The binder covers a largely nonpolar surface of Immunity protein 35 from Agrococcus, formed mostly by loops with helices and strands alongside.

Target: MDAEREASPGISRERALEIVRLMLDALEAQSGARYAIFDGERGIDGILDHGDVWIVVWNAADFVATGDARRMLIGAGPYLVAKDDGAVAMLPSAFPVDEGVSRWRASRGR

Starting antibody Fv: VH: DVKLVESGGGLVKLGGSLKLSCAASGFTLSSYAMSWVRQTPEKRLELVATIFHIGNIVYHPDTMKGRFTISRDNAKNTLYLQMSSLKSEDTALYYCARGLYWLPYVFEYWGQGTTLTVSS VL: DVVMTQTPLSLPVSLGDPASISCRSSQSVLDLLGNEFLHWYLQKPGQSPKLLIYKVSNRFSGVPDKFSGSGSGTDFTLKISRVEAEDQGVYFCSQVHYADLTFGGGTKLEIK

A model of the two together, with the target as the first chain:
């Protein structure tokens, strides 16, 4: 027990989902819309293990529930959650995940 | 280098059918939202269909709905547009275009286009 | 449906002069997340469209800084600080509302 408590294993998958749910709750409070993390239905996974980060994929709740493209929120970039310290950022919508993560790593190392 | 090459255009009679292809190279087609955009003889640009990288979800504007079907073959890295019940208004130059990853309608790459002419 | 209106339809410009192109939307482009998906393209004669500006004011990679976009809500402007022969063509704005994309009718820029 001591090694597990002293050597934190980092942010778990479940904790990353909780962190992003709180970020979405704040967005909902500001926008008045409803948002959801994808749940694996329709072949869309809501969380991806990307090495040292979690990638959490979300959209409008209506779109997540129905798959209706007319309800899709355009430009909703995924959240990144760092496994080491739980730092959170929304990835820029202009880049693929790999490039967005690389840019984020660079910004934090300097 | 990213390239998009459309093909399959031609002359088709009213009510006919035609399938357009867009061969993609230099990137993985399934990783990006892909769209068909047409340019009418009056030079107006119109969205025809989009297939999104998320879940292969498709969108067709109401004016195209039921007549056009966008699809892709990831093994061939090729985008398709199946068109049926063609009308004179469908005469246009058809482009395939690649959106930015999370900005599907910011078209950073366009093909050269393939022309469809619908005749009586 | 959103209607995008570009003015002017034809824009003759002397070489080296500035140019300004207007794009007006029938309803606000601002979405619930605070984004404005208003984009600008240039189609040179005989070519496909090329992206210039996305999200109102972001120059796409390789686009010279003589191109600038501005505006908000329903009114948007593309400015060219010094027009050169290679800037000739038709300029299109576009807007996105959910999955729906609408282009403006185009502005033809010509050197006179």
């Amino acid at each position: 027990m001591d090694a597990e408590r002293e050597a934190s294993p980092g942010i778990s998958r479940e904790r990353a989902l909780e962190i992003v749910r709180l970020m979405l709750d704040a967005l909902e409070a500001q926008s008045g819309a409803r948002y959801a993390i994808f749940d694996g239905e329709r072949g869309i996974d809501g969380i991806l293990d990307h090495g040292d980060v979690w990638i959490v994929v979300w959209n409008a709740a209506d779109f997540v529930a129905t798959g209706d493209a007319r309800r899709m929120l355009i430009g909703a970039g995924p959240y990144l959650v760092a496994k080491d310290d739980g730092a959170v950022a929304m990835l820029p919508s202009a880049f693929p995940v790999d490039e967005g993560v690389s840019r984020w790593r660079a910004s934090r190392g300097r | 280098d990213v390239k998009l090459v459309e093909s399959g255009g031609g002359l088709v009679k009213l009510g006919g059918s035609l399938k357009l292809s867009c061969a993609a190279s230099g990137f993985t087609l399934s990783s990006y939202a892909m769209s068909w955009v047409r340019q009418t003889p009056e030079k107006r640009l119109e969205l025809v269909a989009t297939i999104f990288h998320i879940g292969n979800i498709v969108y067709h504007p109401d004016t195209m709905k039921g007549r056009f079907t966008i699809s892709r073959d990831n093994a061939k890295n090729t985008l398709y547009l199946q068109m049926s019940s063609l009308k004179s208004e469908d005469t246009a130059l058809y482009y395939c275009a690649r959106g930015l990853y999370w900005l599907p309608y910011v078209f950073e790459y366009w093909g050269q286009g393939t022309t469809l002419t619908v005749s009586s | 449906d959103v209607v995008m209106t570009q003015t002017p339809l034809s824009l003759p410009v002397s070489l080296g002069d500035p140019a300004s192109i207007s794009c007006r939307s029938s309803q606000s482009v601002l979405d619930l997340l605070g984004n404005e998906f208003l984009h600008w393209y240039l189609q040179k004669p005989g070519q496909s469209p090329k992206l210039l500006i996305y999200k109102v004011s972001n120059r796409f990679s390789g686009v010279p800084d003589k191109f600038s976009g501005s505006g908000s809500g329903t009114d948007f402007t593309l400015k060219i600080s010094r027009v050169e022969a290679e800037d000739q063509g038709v300029y299109f704005c576009s807007q996105v509302h959910y999955a729906d994309l609408t282009f403006g009718g185009g502005t033809k820029l010509e050197i006179k």

Binder residues carry H: or L: for the heavy or light chain, and target residues have no prefix. Numbering is sequential along each chain. All structures and binding outcomes here are computed, not measured.

Initially, CDR-H2 lies against F38, I44 and F63 to M72. CDR-H3 reaches from I74 to P78 and from S93 to P96, and the light chain sits near L73 and I74.

## Variant 1: H:W102I and H:L103N

In CDR-H3, H:W102 rests against V57, G77, P78 and S93, and its backbone hydrogen-bonds to those of G75 and S93. H:L103 contacts S93 and A94.

The variant is predicted to engage the target about as strongly as the starting design, which is retained. Both new residues only graze the surface, while L:L33 gains G75 and A76. The contacts do not explain why losing so much costs so little.

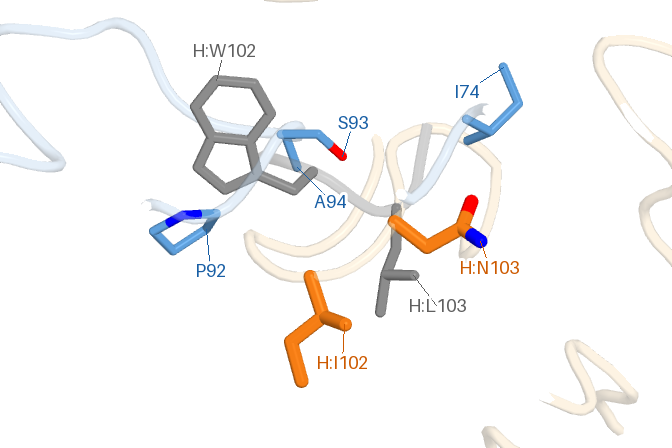
H:W102I and H:L103N near I74, P92, S93 and A94, with the old binder overlaid on the new pose (old side chains gray, new orange, target blue). Only one of the repeated predictions is pictured each time, with dashes for its possible hydrogen bonds; the discussion ignores those that don't recur across predictions.

## Variant 2: H:V58W and L:L32Y

H:V58 in CDR-H2 brushes A69, and L:L32 in CDR-L1 skims S31, A33 and Y35.

This variant is a far weaker predicted binder and is dropped. No reliable bound structure emerges. Large rings may not fit these peripheral sites, but either could be responsible.

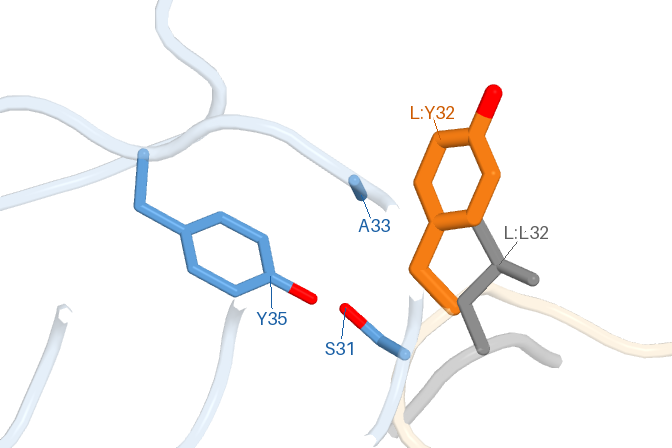
L:L32Y with target S31, A33 and Y35.

## Variant 3: H:L103W and L:Y98S

H:L103 lies on S93 and A94. L:Y98, in CDR-L3, lightly touches R70, R71, M72 and I74.

The prediction is an improvement, making this the best design so far. H:W103 keeps the leucine's contacts and hydrogen-bonds to S93, H:Y32 reaches P96, and L:S98 merely brushes R70. The added bond may help, as may removing a poorly engaged ring.

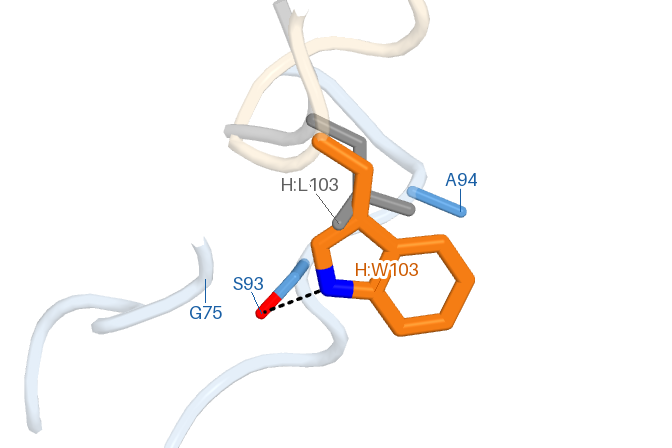
H:L103W with target G75, S93 and A94.

## Variant 4: H:F52W and H:Y101N

H:F52 in CDR-H2 contacts M72, while H:Y101 in CDR-H3 covers F95, P96 and V97.

Predicted binding after these replacements is reduced, so neither is kept. H:W52 adds A69, but H:N101 hardly reaches the tyrosine's partners, and H:W102 loses its backbone bond to S93. A looser CDR-H3 may outweigh the extra packing.

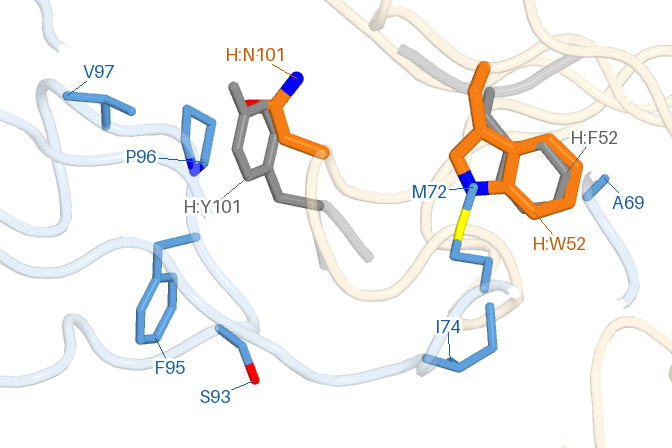
H:Y101N and H:F52W with target A69, M72 and F95 to V97.

## Variant 5: H:V58L and H:Y101F

H:V58 sits just within reach of A69, and H:Y101 lies across F95 to V97.

Modelled binding is severely impaired, and the pair is discarded. The binder cannot be placed with confidence. Both replacements are conservative, though enlarging H:58 is a feature shared with variant 2, which makes it a suspect.

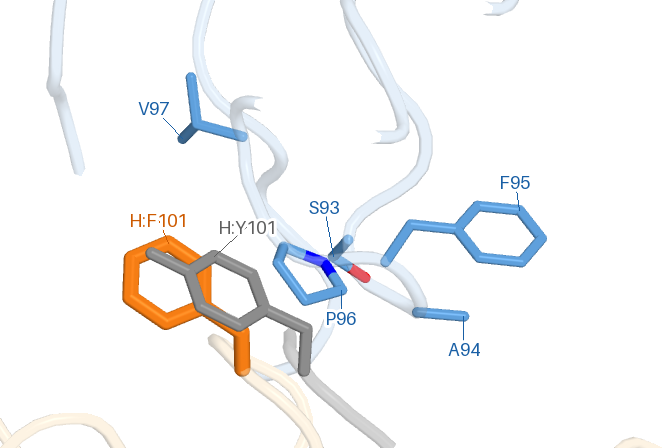
H:Y101F with target S93 to V97.

## Variant 6: H:I57F and H:Y101W

H:I57 in CDR-H2 nestles against F63, G67 and A69. H:Y101 still covers F95 to V97.

The variant is predicted to engage the target less strongly than the best design so far, which stands. H:F57 trades A69 for I44 and M72, and H:W101 adds P78. Wider contact need not mean better fit, and the cause of the decline is unclear.

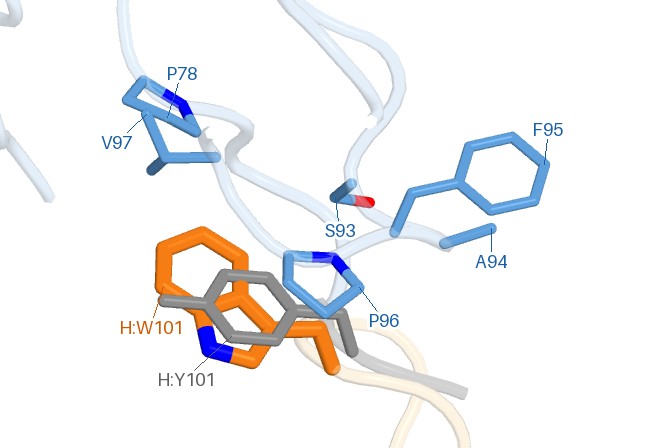
H:Y101W with target P78 and S93 to V97.

## Variant 7: H:Y101L and L:L33F

H:Y101 spans F95 to V97, and L:L33 in CDR-L1 meets W58, L73 and A76.

This variant is expected to be a weaker binder and is set aside. L:F33 adds L27 and L:L32 gains Y35, but H:L101 keeps only F95. Uncovering P96 and V97 may cost more than the light chain gains.

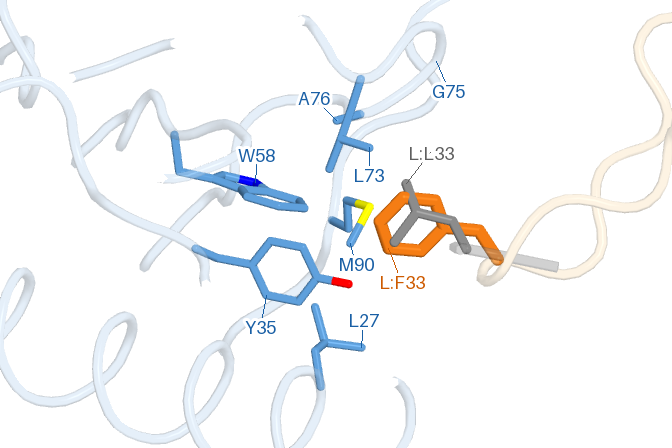
L:L33F with target L27, Y35, W58, L73 and A76.

## Variant 8: H:Y59I and H:Y101G

H:Y59 in CDR-H2 rests on A69 and R70, and H:Y101 on F95 to V97.

The prediction is a large regression, and neither replacement stays. H:I59 exchanges R70 for M72, H:G101 makes only glancing contact, and H:W102 loses its backbone bond to G75. Glycine may make the loop too flexible, and isoleucine offers no ring to lie along the arginine.

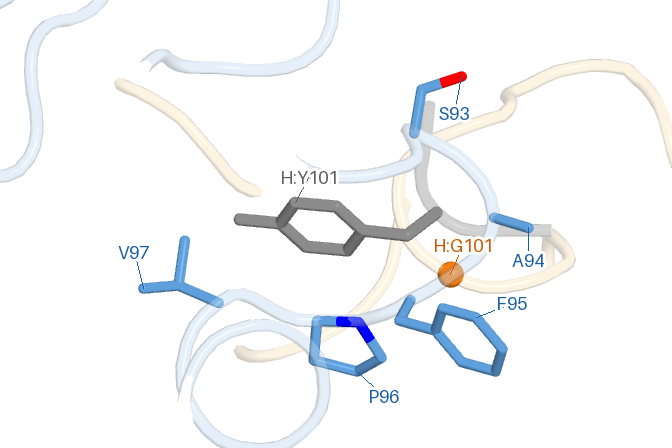
H:Y101G with target S93 to V97.

## Variant 9: H:Y59E and L:S98Y

H:Y59 contacts A69 and R70, while L:S98 just reaches R70.

Predicted binding is sharply reduced, so the variant is dropped. No dependable complex is obtained. The starting design accommodates L:Y98, so suspicion falls on the glutamate: an opposite charge near R70 may not make up for aromatic packing.

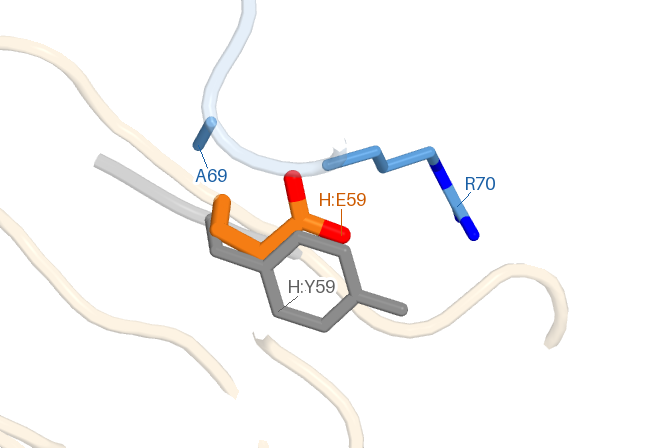
H:Y59E with target A69 and R70.

## Variant 10: L:L33F and L:V96P

L:L33 touches W58, L73 and A76, and L:V96 in CDR-L3 grazes I74.

Modelled binding is roughly preserved, and the best design so far stays unchanged. L:F33 moves to M90, and L:S98 hydrogen-bonds to the A69 backbone. L:P96 settles on I74 as H:P104 leaves it. These gains and losses seem to cancel.

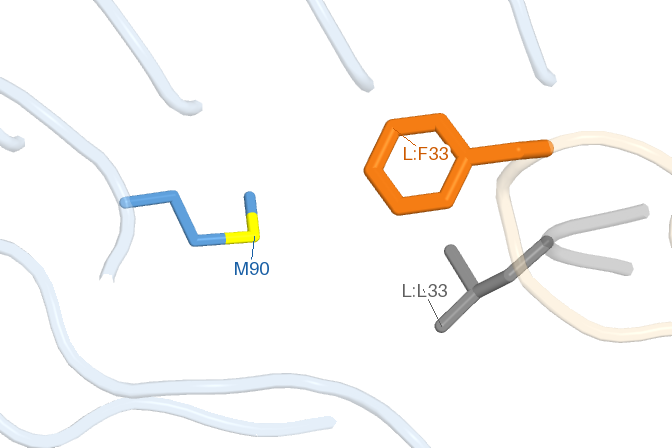
L:L33F near target M90, with the old binder overlaid on the new pose.

## Variant 11: H:W103L and L:L32P

H:W103 lies on S93 and A94 and hydrogen-bonds to S93. L:L32 skims S31, A33, Y35 and L73.

The variant is predicted to engage the target more strongly and becomes the best design so far. The restored leucine keeps the packing without the bond, so tryptophan is dispensable here. L:P32 itself makes little contact, but L:L33 shifts from W58 to Y35, and H:W102 regains V57. Proline restricts the backbone and may favorably reshape CDR-L1, though its effect is not isolated.

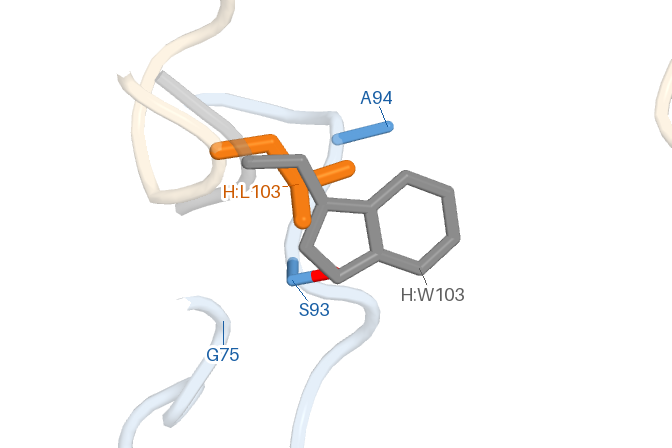
H:W103L with target G75, S93 and A94.

## Variant 12: H:I57L and L:L33V

H:I57 fits against F63, G67 and A69, and L:L33 now against L27 and Y35.

This variant is a much weaker predicted binder and is discarded. H:L57 loses G67, and L:V33 swaps L27 for L73. A backbone hydrogen bond between H:H60 and R70 also disappears, as does the H:L103 contact with A94. All these side chains are aliphatic, which suggests that branching or reach matters.

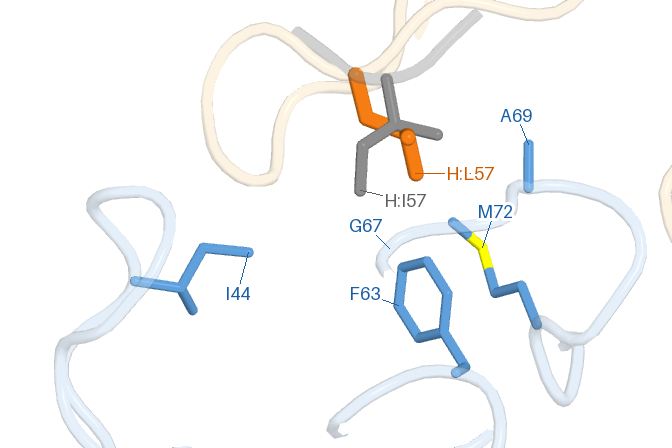
H:I57L with target I44, F63, G67, A69 and M72.

## Variant 13: H:L100Q and H:Y101S

In CDR-H3, H:L100 scarcely reaches A94, and H:Y101 covers F95 and P96.

The prediction is an improvement, and both replacements enter the best design so far. H:Q100 lies against S93 and A94 and hydrogen-bonds to S93. H:S101 retains F95 and P96 while forming a backbone-to-backbone bond with S93. H:W102 gains a bond to the F95 backbone, and H:S31 and H:Y32 close on P96.

The pair probably lets the loop sit closer and satisfy the target's polar groups. Smallness alone seems insufficient, since the variants with asparagine or glycine at H:101 fare worse, albeit with other partners.

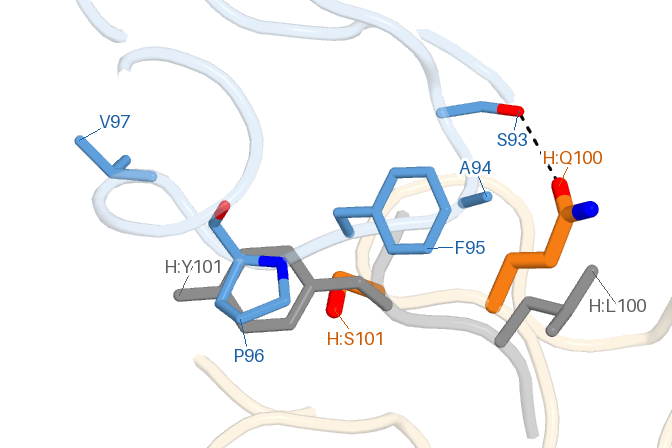
H:Y101S and H:L100Q with target S93 to V97.

## Variant 14: H:Q100R and H:S101Y

Both old residues hydrogen-bond to S93. H:Q100 also contacts A94, and H:S101 meets F95 and P96.

Predicted binding is reduced, so glutamine and serine stay. H:R100 keeps only A94. H:Y101 covers F95 and P96, but both residues' bonds to S93 vanish, and H:S31 and H:Y32 leave P96. The bulkier pair plausibly prevents a close approach.

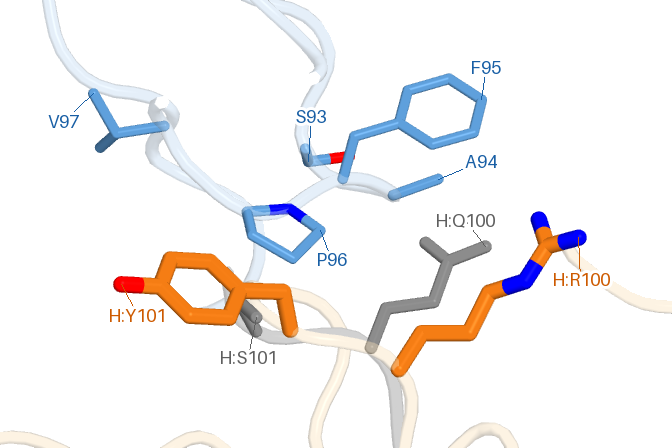
H:S101Y and H:Q100R with target S93 to V97.

## Variant 15: H:V58G and H:W102R

H:V58 brushes A69. H:W102 contacts V57, G77, P78 and S93 and hydrogen-bonds to the backbones of G75, S93 and F95.

Modelled binding is impaired, and neither replacement is kept. H:G58 still grazes A69, but H:I57 loses G67. H:R102 retains only P78 and S93, and H:Q100 lets go of S93. A charged side chain probably suits this nonpolar site poorly, though glycine may share the blame.

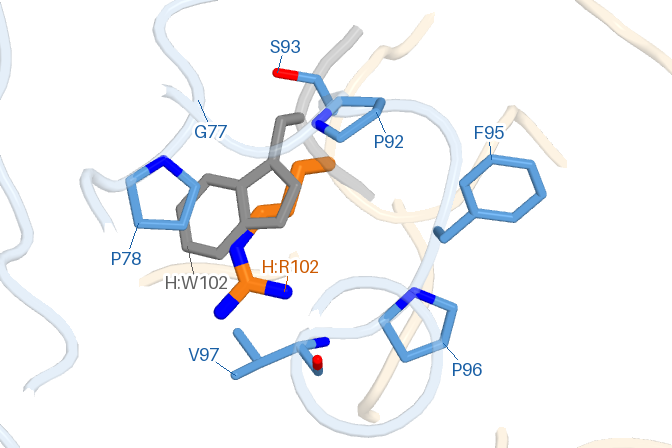
H:W102R with target G77, P78, P92, S93 and F95 to V97.

## What the target asks of a binder

The best design overall is variant 13, carrying H:L100Q, H:Y101S, L:L32P and L:Y98S. It is predicted to bind far better than the starting design, with a confidently modelled interface.

Its sequence: VH: DVKLVESGGGLVKLGGSLKLSCAASGFTLSSYAMSWVRQTPEKRLELVATIFHIGNIVYHPDTMKGRFTISRDNAKNTLYLQMSSLKSEDTALYYCARGQSWLPYVFEYWGQGTTLTVSS VL: DVVMTQTPLSLPVSLGDPASISCRSSQSVLDPLGNEFLHWYLQKPGQSPKLLIYKVSNRFSGVPDKFSGSGSGTDFTLKISRVEAEDQGVYFCSQVHSADLTFGGGTKLEIK

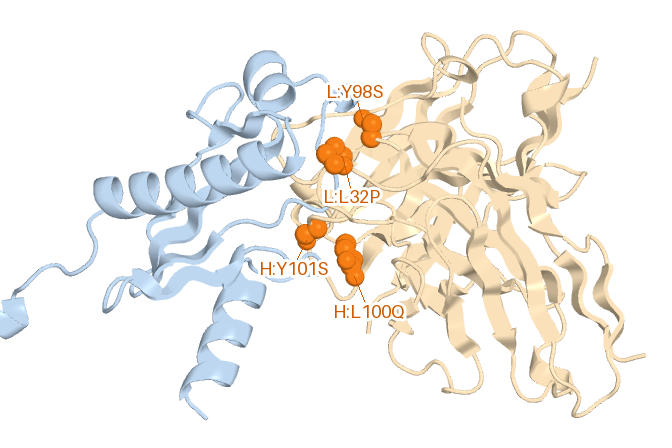
The whole final complex, with the target pale blue, the binder pale orange and side chains that differ from the start as orange spheres.

The predictions favor a CDR-H3 that hydrogen-bonds closely along S93 to F95, with glutamine at H:100 paired with serine at H:101. Tryptophan at H:102 supplies broad packing and backbone bonds, although variant 1 scores about as well as the starting design without it. Nonpolar H:L103, H:P104 and L:F37 surround I74.

In CDR-H2, they favor retaining branched H:I57 against F63, G67 and A69, and aromatic H:Y59 against A69 and R70, which also forms a salt bridge with H:D62. In the light chain, they favor proline at L:32, leucine at L:33 against L27 and Y35, and a small serine at L:98.

They disfavor enlarging H:V58, removing the H:Y59 ring, and placing arginine at H:100 or H:102. Because every variant combines replacements, these preferences are inferences about each position.